Researcher: A tyrosine near the target's C-terminus is touched by both chains of our antibody Fv. The target is a bacterial Bro-N domain-containing protein: MSSDTKISIRFFDDREVRAVWDEKNAKWWFSALDIVAVLRDQSDYTKNRNYWKYLKAKFKKETNQVVSGTTQLKLMAADGKKYKSDMLDCEGVIALGKEFPSKKANRFIEWFTYSPESIDGKK

The starting Fv is: VH: EVQLVESGGGVVQPGRSLRLSCAASGFTFSDFNMHWVRQAPGRGLEWVAVILDDGSITHYVDSVKGRFTISRDNSKNTLYLQMNSLRAEDTAVYFCASSRFFANGVFPYWGQGTLVTVSS VL: DIQMTQSPSSLSASVGDRVTITCRASQSRPYNLNWYQQKPGKAPNLLIFALDYLKSGVPSRFSGSGSGTEFTLTISSLQPEDFAAYYCLQGSPRTVTFGQGTRLEIK

The predicted pose of the binder on its target:
């Protein structure tokens, strides 16, 4: 008995970024809360969840592409249980990163889209 | 230094087959998706195919589906393109290119290309 | 999926000129829009990714912009080394699509 779900976990500045493969659409979906945690450099789940709620409301008013590219999938949490999580496709992740005017957000977008060998895994 | 080196190009008659190879070095090959992109003489760039970093998933441009097969051997850091039932319109320089895991059209690394000529 | 229309197909300009190249997409996915430069007999080189981020080492005279389905590459003051072919590129869920290209030639 094996799972059909393909999951990838990558790390940016020691924070996990979880991705789930969507076979039907041939694309990856990324945990919105993982992206928010990376961009805010924030470990507190509740703070990140509240900030994401705020961003979703803002984007909805602006008809931003982040909202139009969002879906929900179940992800495994640290307690071993699966919870519905807001997911972004590649376009949504980049759009979200652009809302953070910081050097960290720029580094993240570069890492997310392409990564020179010296940035991604070497000192 | 990152290097991608294509080989296996040549002149063949329509209906025949060729196998292209792309040898990679200077980066962790198994962390990258690999692509073939071609350019007909005097023409623009056309994406051909992608294979994910672990080889599990492939996609092709419609014009080559059923005729071309992309594959990789991560133990040899090598990408392949098996081209069957070649047609004149397949004449092009074939580049291999790498992308991050997400296959979103960002190609930081390219080979120099290998020429395939299909002529009667 | 995505269709990309690039204009103009060729352009003549002088060193020092400001040049714009336009790319239109059939879908509004601007943050997957990328620009490449290709010199004769060479592989393409990435210039701009994710709409308007310059790749490391690319001169600041290059810039990308756009919204909706219309995107531009701008070279603010042409240098001799900028005479090349330019391509826009957009990723889709299943495929990757290039524009037809723009040849930038010396006047």
């Amino acid at each position: 008995m094996s799972s059909d779900t393909k999951i990838s976990i990558r790390f940016f500045d020691d924070r996990e970024v979880r991705a789930v493969w969507d076979e039907k659409n041939a694309k990856w979906w990324f945990s919105a809360l993982d992206i928010v945690a990376v961009l805010r450099d924030q470990s507190d789940y509740t703070k990140n969840r509240n900030y994401w709620k705020y961003l979703k409301a803002k984007f909805k008013k602006e008809t931003n592409q982040v909202v139009s590219g969002t879906t929900q999938l179940k992800l495994m949490a640290a307690d071993g249980k699966k919870y519905k999580s807001d997911m972004l496709d590649c376009e949504g992740v980049i759009a979200l990163g652009k809302e953070f005017p910081s050097k960290k957000a720029n580094r993240f977008i570069e890492w997310f889209t392409y990564s020179p060998e010296s940035i991604d895994g070497k000192k | 230094e990152v290097q991608l080196v294509e080989s296996g190009g040549g002149v063949v008659q329509p209906g025949r087959s060729l196998r292209l190879s792309c040898a990679a070095s200077g980066f962790t090959f198994s962390d990258f998706n690999m692509h073939w992109v071609r350019q007909a003489p005097g023409r623009g760039l056309e994406w051909v195919a992608v294979i994910l970093d672990d080889g599990s998933i492939t996609h092709y441009v419609d014009s080559v589906k059923g005729r071309f097969t992309i594959s990789r051997d991560n133990s040899k850091n090598t990408l392949y393109l098996q081209m069957n039932s070649l047609r004149a319109e397949d004449t092009a320089v074939y580049f291999c290119a790498s992308s991050r895991f997400f296959a979103n059209g960002v190609f930081p690394y390219w080979g120099q290309g290998t020429l395939v000529t299909v002529s009667s | 999926d995505i269709q990309m229309t690039q204009s103009p197909s060729s352009l003549s300009a002088s060193v020092g000129d400001r040049v714009t190249i336009t790319c239109r997409a059939s879908q509004s996915r601007p943050y997957n829009l990328n620009w490449y430069q290709q010199k004769p007999g060479k592989a393409p080189n990435l210039l701009i990714f994710a709409l308007d981020y310059l790749k490391s080492g690319v001169p600041s005279r290059f810039s990308g912009s756009g919204s909706g389905t219309e995107f531009t590459l701008t070279i603010s003051s042409l240098q001799p080394e900028d005479f090349a072919a330019y391509y826009c590129l957009q990723g889709s869920p299943r495929t990757v699509t290039f524009g037809q290209g723009t040849r930038l030639e010396i006047k």

Modeller: All structures and binding changes here are computed, not measured. H: and L: mark the heavy and light chains, each numbered sequentially. Unprefixed residues, like that tyrosine, Tyr114, are the target's.

Researcher: Which way does binding move with H:Asp31Asn + H:Asp54Leu + L:Pro30Thr?

Modeller: Downward, in the prediction. H:Asp54 in CDR-H2 gives up its salt bridge to Lys6, and H:Ser56 its hydrogen bond there. In CDR-L1, L:Thr30 hydrogen-bonds to Glu91 where proline lay against Gln65. H:Asn31 in CDR-H1 only grazes Arg10, as before. No single mutation can be blamed.

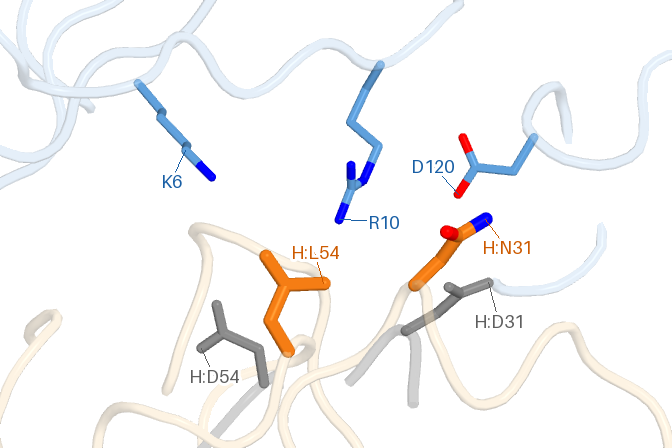
H:Asp31Asn and H:Asp54Leu near Lys6 and Arg10, with old side chains gray, new ones orange and target residues blue. Each close-up shows one of several predicted models, with close polar atoms joined by dashes; the text counts only contacts that most of the models share.

Researcher: Is L:Tyr31Arg favourable?

Modeller: It is predicted to be unfavourable. This CDR-L1 tyrosine covers Glu91, Ile94, Ala95 and Lys98 on a helix, with a backbone hydrogen bond to Glu91. Arginine loses those contacts and probably repels nearby Lys98.

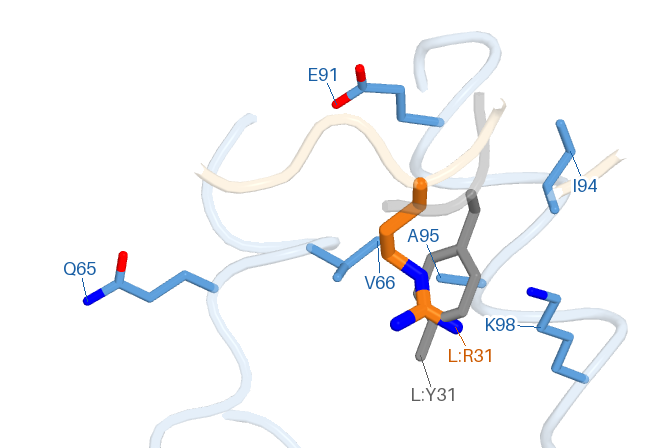
L:Tyr31Arg with Glu91, Ile94, Ala95 and Lys98.

Researcher: What is the net effect of H:Ile57Arg + L:Ser28Arg + L:Asp52Tyr?

Modeller: A large predicted loss. The originals touch Trp21 from CDR-H2, hydrogen-bond to Gln65 from CDR-L1, and pair with Lys98 from CDR-L2, respectively. The variant cannot be placed reliably, so its contacts are unknown.

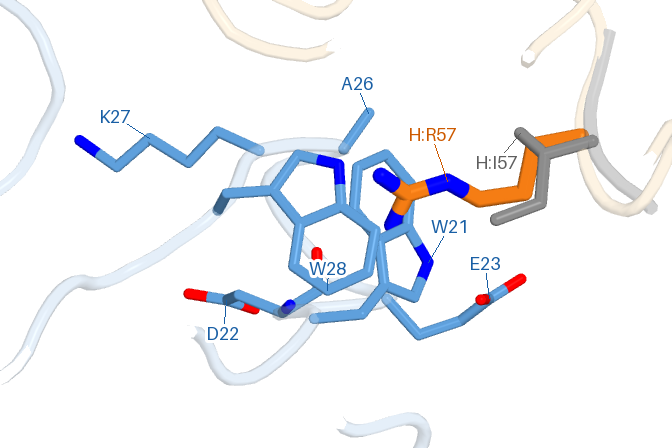
H:Ile57Arg near Trp21 and Ala26, laid onto the earlier design's pose.

Researcher: Where does H:Arg100Trp + L:Pro93Asp take binding?

Modeller: Upward, as modelled, and both mutations enter the current lead. In CDR-H3, H:Arg100 sat close to the like charge of Arg10. Tryptophan removes that charge, keeps the contacts from Thr113 to Ser115, adds Trp111 and Phe112, and hydrogen-bonds to the Trp111 backbone. In CDR-L3, L:Asp93 turns a simple contact with Lys27 into a salt bridge. Either could drive the gain.

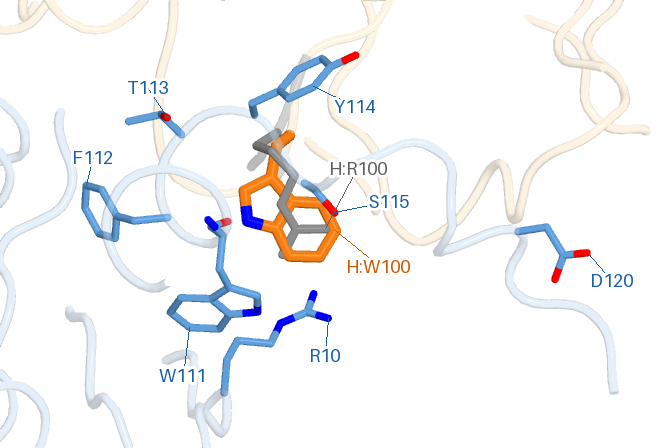
H:Arg100Trp with Arg10 and the stretch from Trp111 to Ser115.

Researcher: Does H:Leu52Val help or hurt?

Modeller: Neither; the prediction looks neutral, so leucine stays. In the current lead this CDR-H2 residue touches Lys6 and Trp28. The shorter valine keeps no consistent contact, suggesting that this packing matters little.

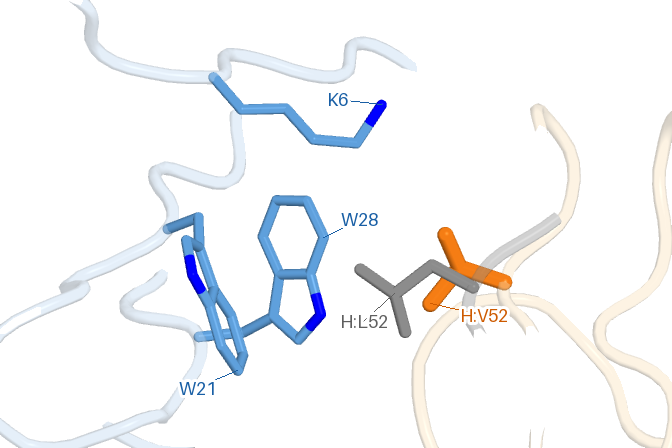
H:Leu52Val with Lys6, Trp21 and Trp28.

Researcher: What does L:Ser28Pro + L:Phe49Met do overall?

Modeller: It gives a net loss in predicted binding. Framework residue L:Phe49 lies against Glu110 and Tyr114, while methionine keeps only Tyr114. L:Ser28 has no stable contact in the current lead, nor does proline, but CDR-L1 loses its salt bridge to Asp89 and backbone hydrogen bonds to Glu91. Proline may distort the loop, though the trial doesn't isolate that.

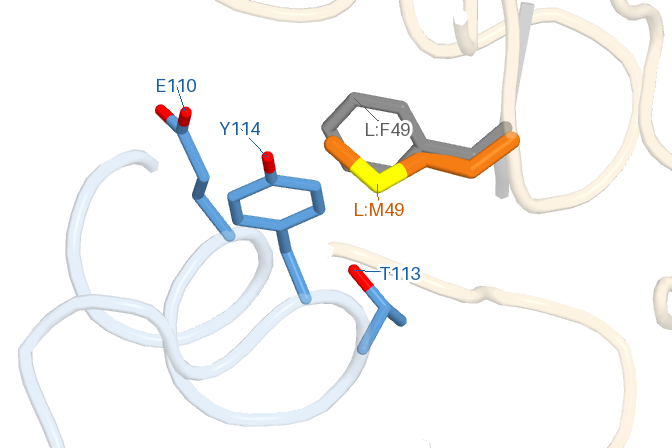
L:Phe49Met with Glu110, Thr113 and Tyr114.

Researcher: Does binding rise or fall with H:Phe102Trp?

Modeller: It is predicted to rise, and the mutation joins the current lead. This CDR-H3 residue nestles among Arg10, Ala19, Phe30, Trp111 and Phe112. The larger indole also reaches Trp28 and, with an NH that phenylalanine lacks, can hydrogen-bond to the Phe112 backbone. It probably fills this aromatic pocket better. Nearby, H:Asp31 replaces H:Asp53 as Arg10's salt-bridge partner.

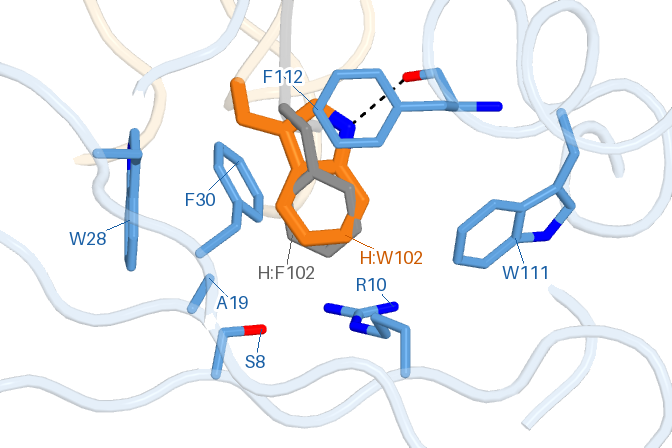
H:Phe102Trp among Arg10, Trp28, Phe30, Trp111 and Phe112.

Researcher: Is H:Asp31Asn favourable on its own?

Modeller: Unfavourable, by the prediction. The salt bridge from CDR-H1 to Arg10 becomes a hydrogen bond. The side chains are similar in size, so the charge is probably what counts.

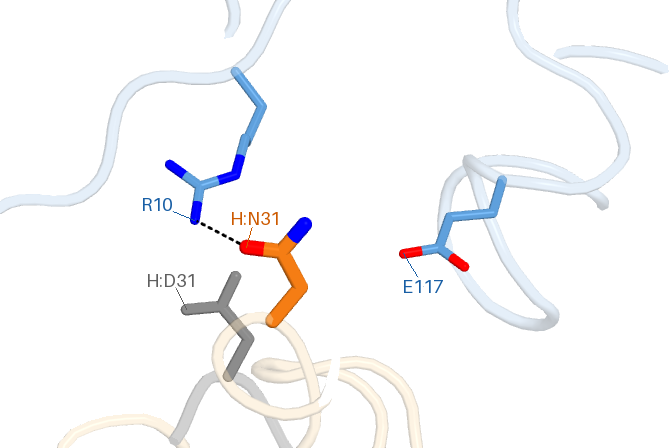
H:Asp31Asn with Arg10 and Glu117.

Researcher: What is the net result of L:Asp52Met + L:Lys55Trp?

Modeller: A large loss in modelled binding. Both sit in CDR-L2. Methionine cannot pair with Lys98 and hardly reaches it, and L:Tyr53 slips off that lysine too. Tryptophan touches Tyr114 as L:Lys55 did. The missing salt bridge is the likelier cause, although the added bulk could contribute.

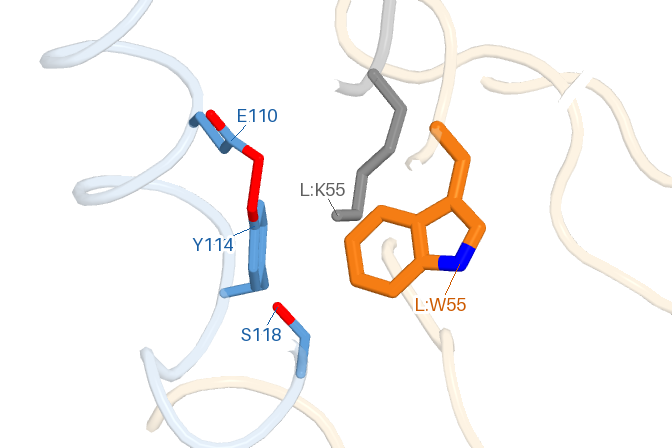
L:Lys55Trp with Glu110, Tyr114 and Ser118.

Researcher: Which direction for H:Trp102Phe + H:Pro108Ala?

Modeller: Predicted binding deteriorates. Phenylalanine touches Ser8 but loses Arg10, Trp111 and Phe112, including the backbone hydrogen bond. Further along CDR-H3, alanine touches Tyr114 just as proline did. Together with the earlier single mutation, this points to the tryptophan.

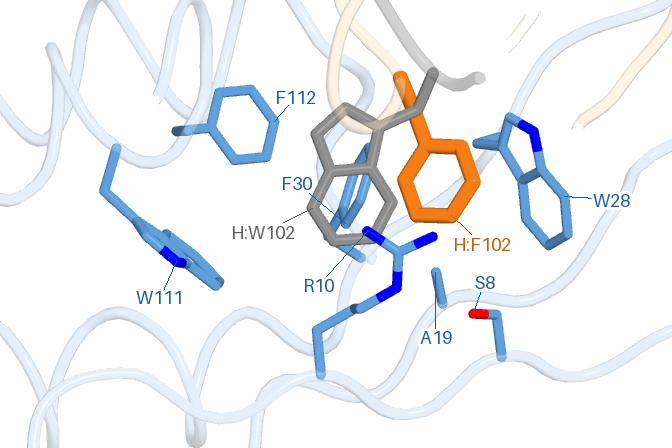
H:Trp102Phe with Ser8, Arg10, Trp28, Phe30, Trp111 and Phe112.

Researcher: Is H:Ile57Tyr + L:Pro30Ile + L:Ser92Leu favourable or unfavourable?

Modeller: Favourable in the prediction, and all three pass into the current lead. H:Tyr57 extends isoleucine's contact with Trp21 to Ala26. In CDR-L3, L:Leu92 rests against Glu91, where serine made no lasting contact. L:Ile30, like the proline, only brushes Glu91. Elsewhere, H:Thr28 gains a hydrogen bond to Glu117. Broader packing may help, but the credit can't be divided.

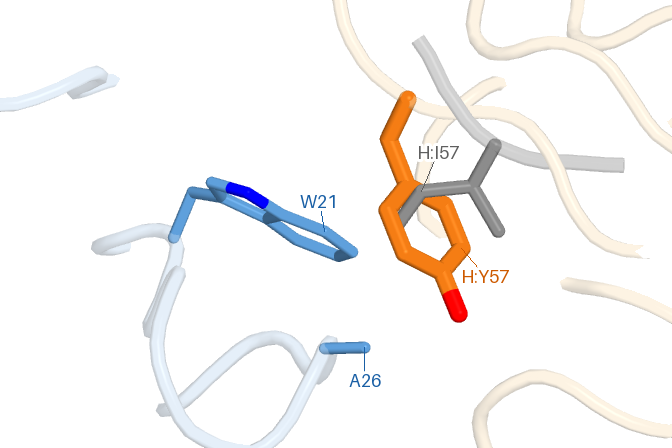
H:Ile57Tyr with Trp21 and Ala26.

Researcher: What is the net effect of H:Phe101Glu + L:Tyr53Asp + L:Asp93Tyr?

Modeller: A large predicted loss, with no trustworthy placement of the variant. In CDR-H3, H:Phe101 lies on Ser8, Arg10 and Trp28. In CDR-L2, L:Tyr53 covers Asn106 and Ile109 and hydrogen-bonds to Asn106. L:Asp93 pairs with Lys27. Swapping those rings for acids while removing the salt bridge plausibly undoes several anchors at once.

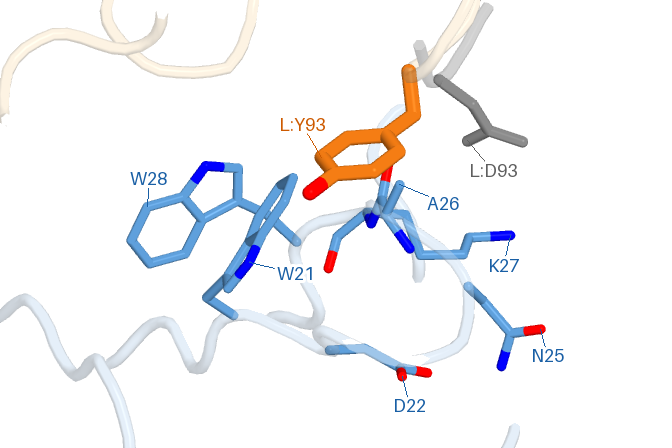
L:Asp93Tyr near Ala26 and Lys27, laid onto the earlier design's pose.

Researcher: How does binding shift with H:Leu52Ala + H:Pro108Arg?

Modeller: No shift is predicted, so the current lead stands. Alanine drops leucine's contact with Trp21. Arginine keeps Tyr114, reaches Glu117 and hydrogen-bonds to Ser115. The effects may cancel, or both may be small.

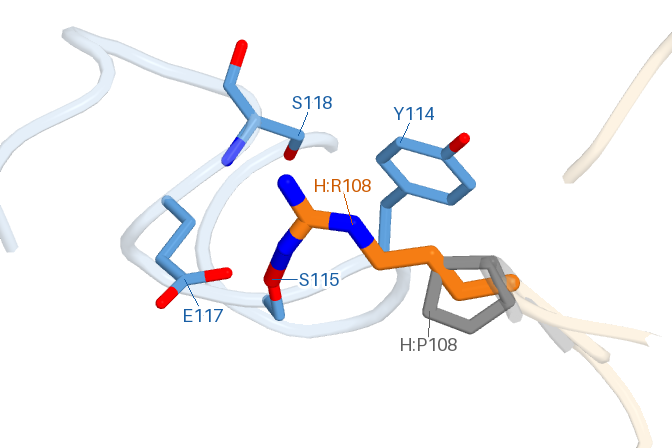
H:Pro108Arg with Tyr114, Ser115 and Glu117.

Researcher: Does H:Phe101Tyr + L:Leu51Gln favour binding?

Modeller: It looks neutral in the prediction and isn't kept. Tyrosine preserves the ring's packing and the backbone hydrogen bond to Trp28, adding hydrogen bonds to Ser8 and Arg10. In CDR-L2, glutamine touches Lys98 as leucine did. The new bonds may merely replace bonds to water, or be offset by H:Thr28 losing Glu117.

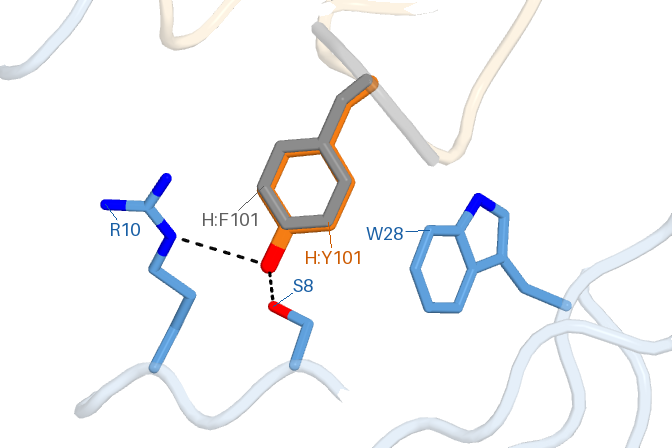
H:Phe101Tyr with Ser8, Arg10 and Trp28.

Researcher: What does H:Tyr57Asn do on balance?

Modeller: No net effect is expected, and tyrosine stays. Asparagine scarcely reaches Trp21 and Ala26, so the ring seems dispensable. The earlier gain may owe more to the light-chain mutations that came with it.

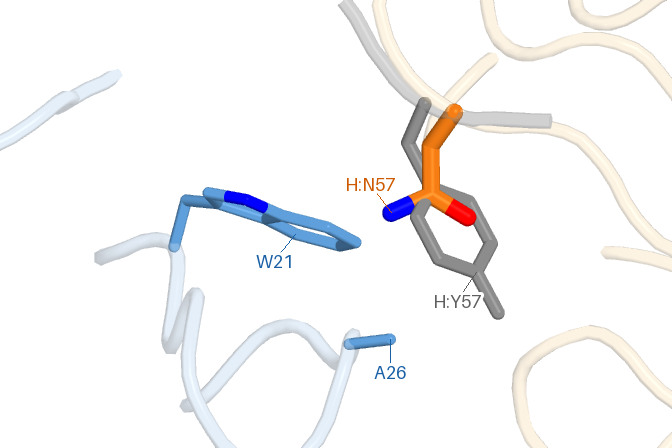
H:Tyr57Asn with Trp21 and Ala26.

Researcher: Which way does L:Phe49Lys + L:Ala50Trp send binding?

Modeller: Downward, as computed. Lysine leaves Glu110 for Thr113. In CDR-L2, L:Ala50 touches Ile94 and makes a backbone hydrogen bond to Lys98. Tryptophan loses that bond and spreads over Cys90, Glu91, Ile94 and Thr113, while H:Ala103 and H:Val106 lose Thr113. Crowding is plausible, but both trials that replace L:Phe49 fare worse, so losing its ring may matter too.

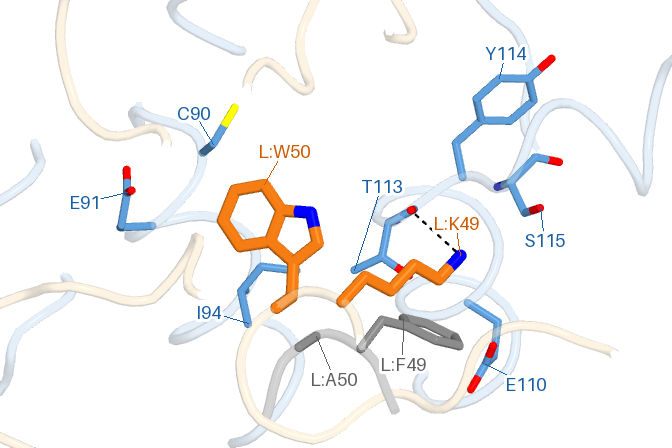
L:Phe49Lys and L:Ala50Trp with Glu91, Ile94, Glu110 and Thr113.

Researcher: Is H:Asp54Thr favourable?

Modeller: It is predicted to be neutral, so aspartate stays. Threonine gives up the salt bridge and barely meets Lys6. H:Asp53 also pairs with that lysine in the current lead, which may cushion the loss.

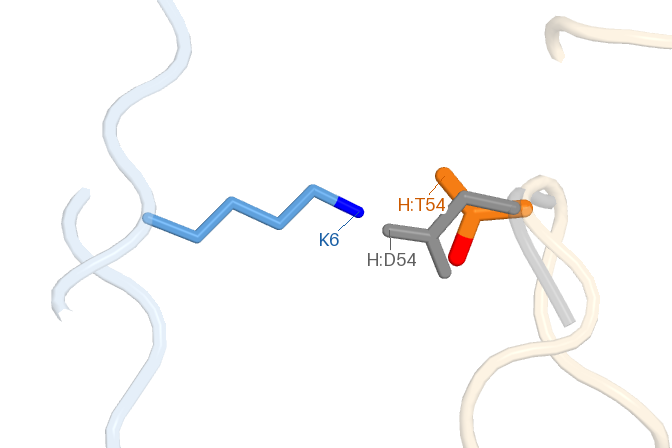
H:Asp54Thr beside Lys6.

Researcher: Which design comes out best overall?

Modeller: The one carrying H:Ile57Tyr + H:Arg100Trp + H:Phe102Trp + L:Pro30Ile + L:Ser92Leu + L:Pro93Asp. Its interface is confidently modelled, and it is predicted to bind far better than the start: VH: EVQLVESGGGVVQPGRSLRLSCAASGFTFSDFNMHWVRQAPGRGLEWVAVILDDGSYTHYVDSVKGRFTISRDNSKNTLYLQMNSLRAEDTAVYFCASSWFWANGVFPYWGQGTLVTVSS VL: DIQMTQSPSSLSASVGDRVTITCRASQSRIYNLNWYQQKPGKAPNLLIFALDYLKSGVPSRFSGSGSGTEFTLTISSLQPEDFAAYYCLQGLDRTVTFGQGTRLEIK

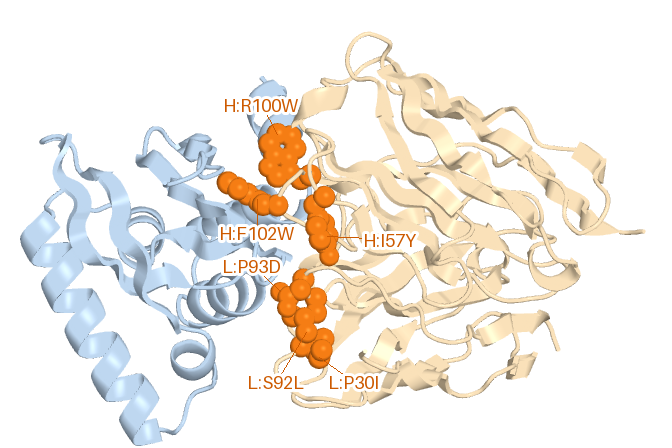
The final complex, with the target pale blue, the binder pale orange and side chains that differ from the start as orange spheres.

Researcher: So what does this target want from a binder?

Modeller: The predictions favour an aromatic CDR-H3. The clearest case is H:Trp102, filling the pocket lined by Trp28, Phe30, Trp111 and Phe112. Beside it they favour H:Trp100 and either phenylalanine or tyrosine at H:101. On the light chain, L:Tyr31 suits the helix face around Ile94, and L:Phe49 and L:Tyr53 look worth keeping.

They also favour acids facing the target's basic residues: H:Asp31 at Arg10 and, on evidence from combined mutations, L:Asp52 at Lys98 and L:Asp93 at Lys27. CDR-H2 is more forgiving, tolerating smaller side chains at H:52 and H:57 and threonine at H:54.

They disfavour positive charge beside Lys98 and probably Arg10, acids in place of the contacting rings, and possibly bulk at L:50. Extra contacts alone do not guarantee better predicted binding.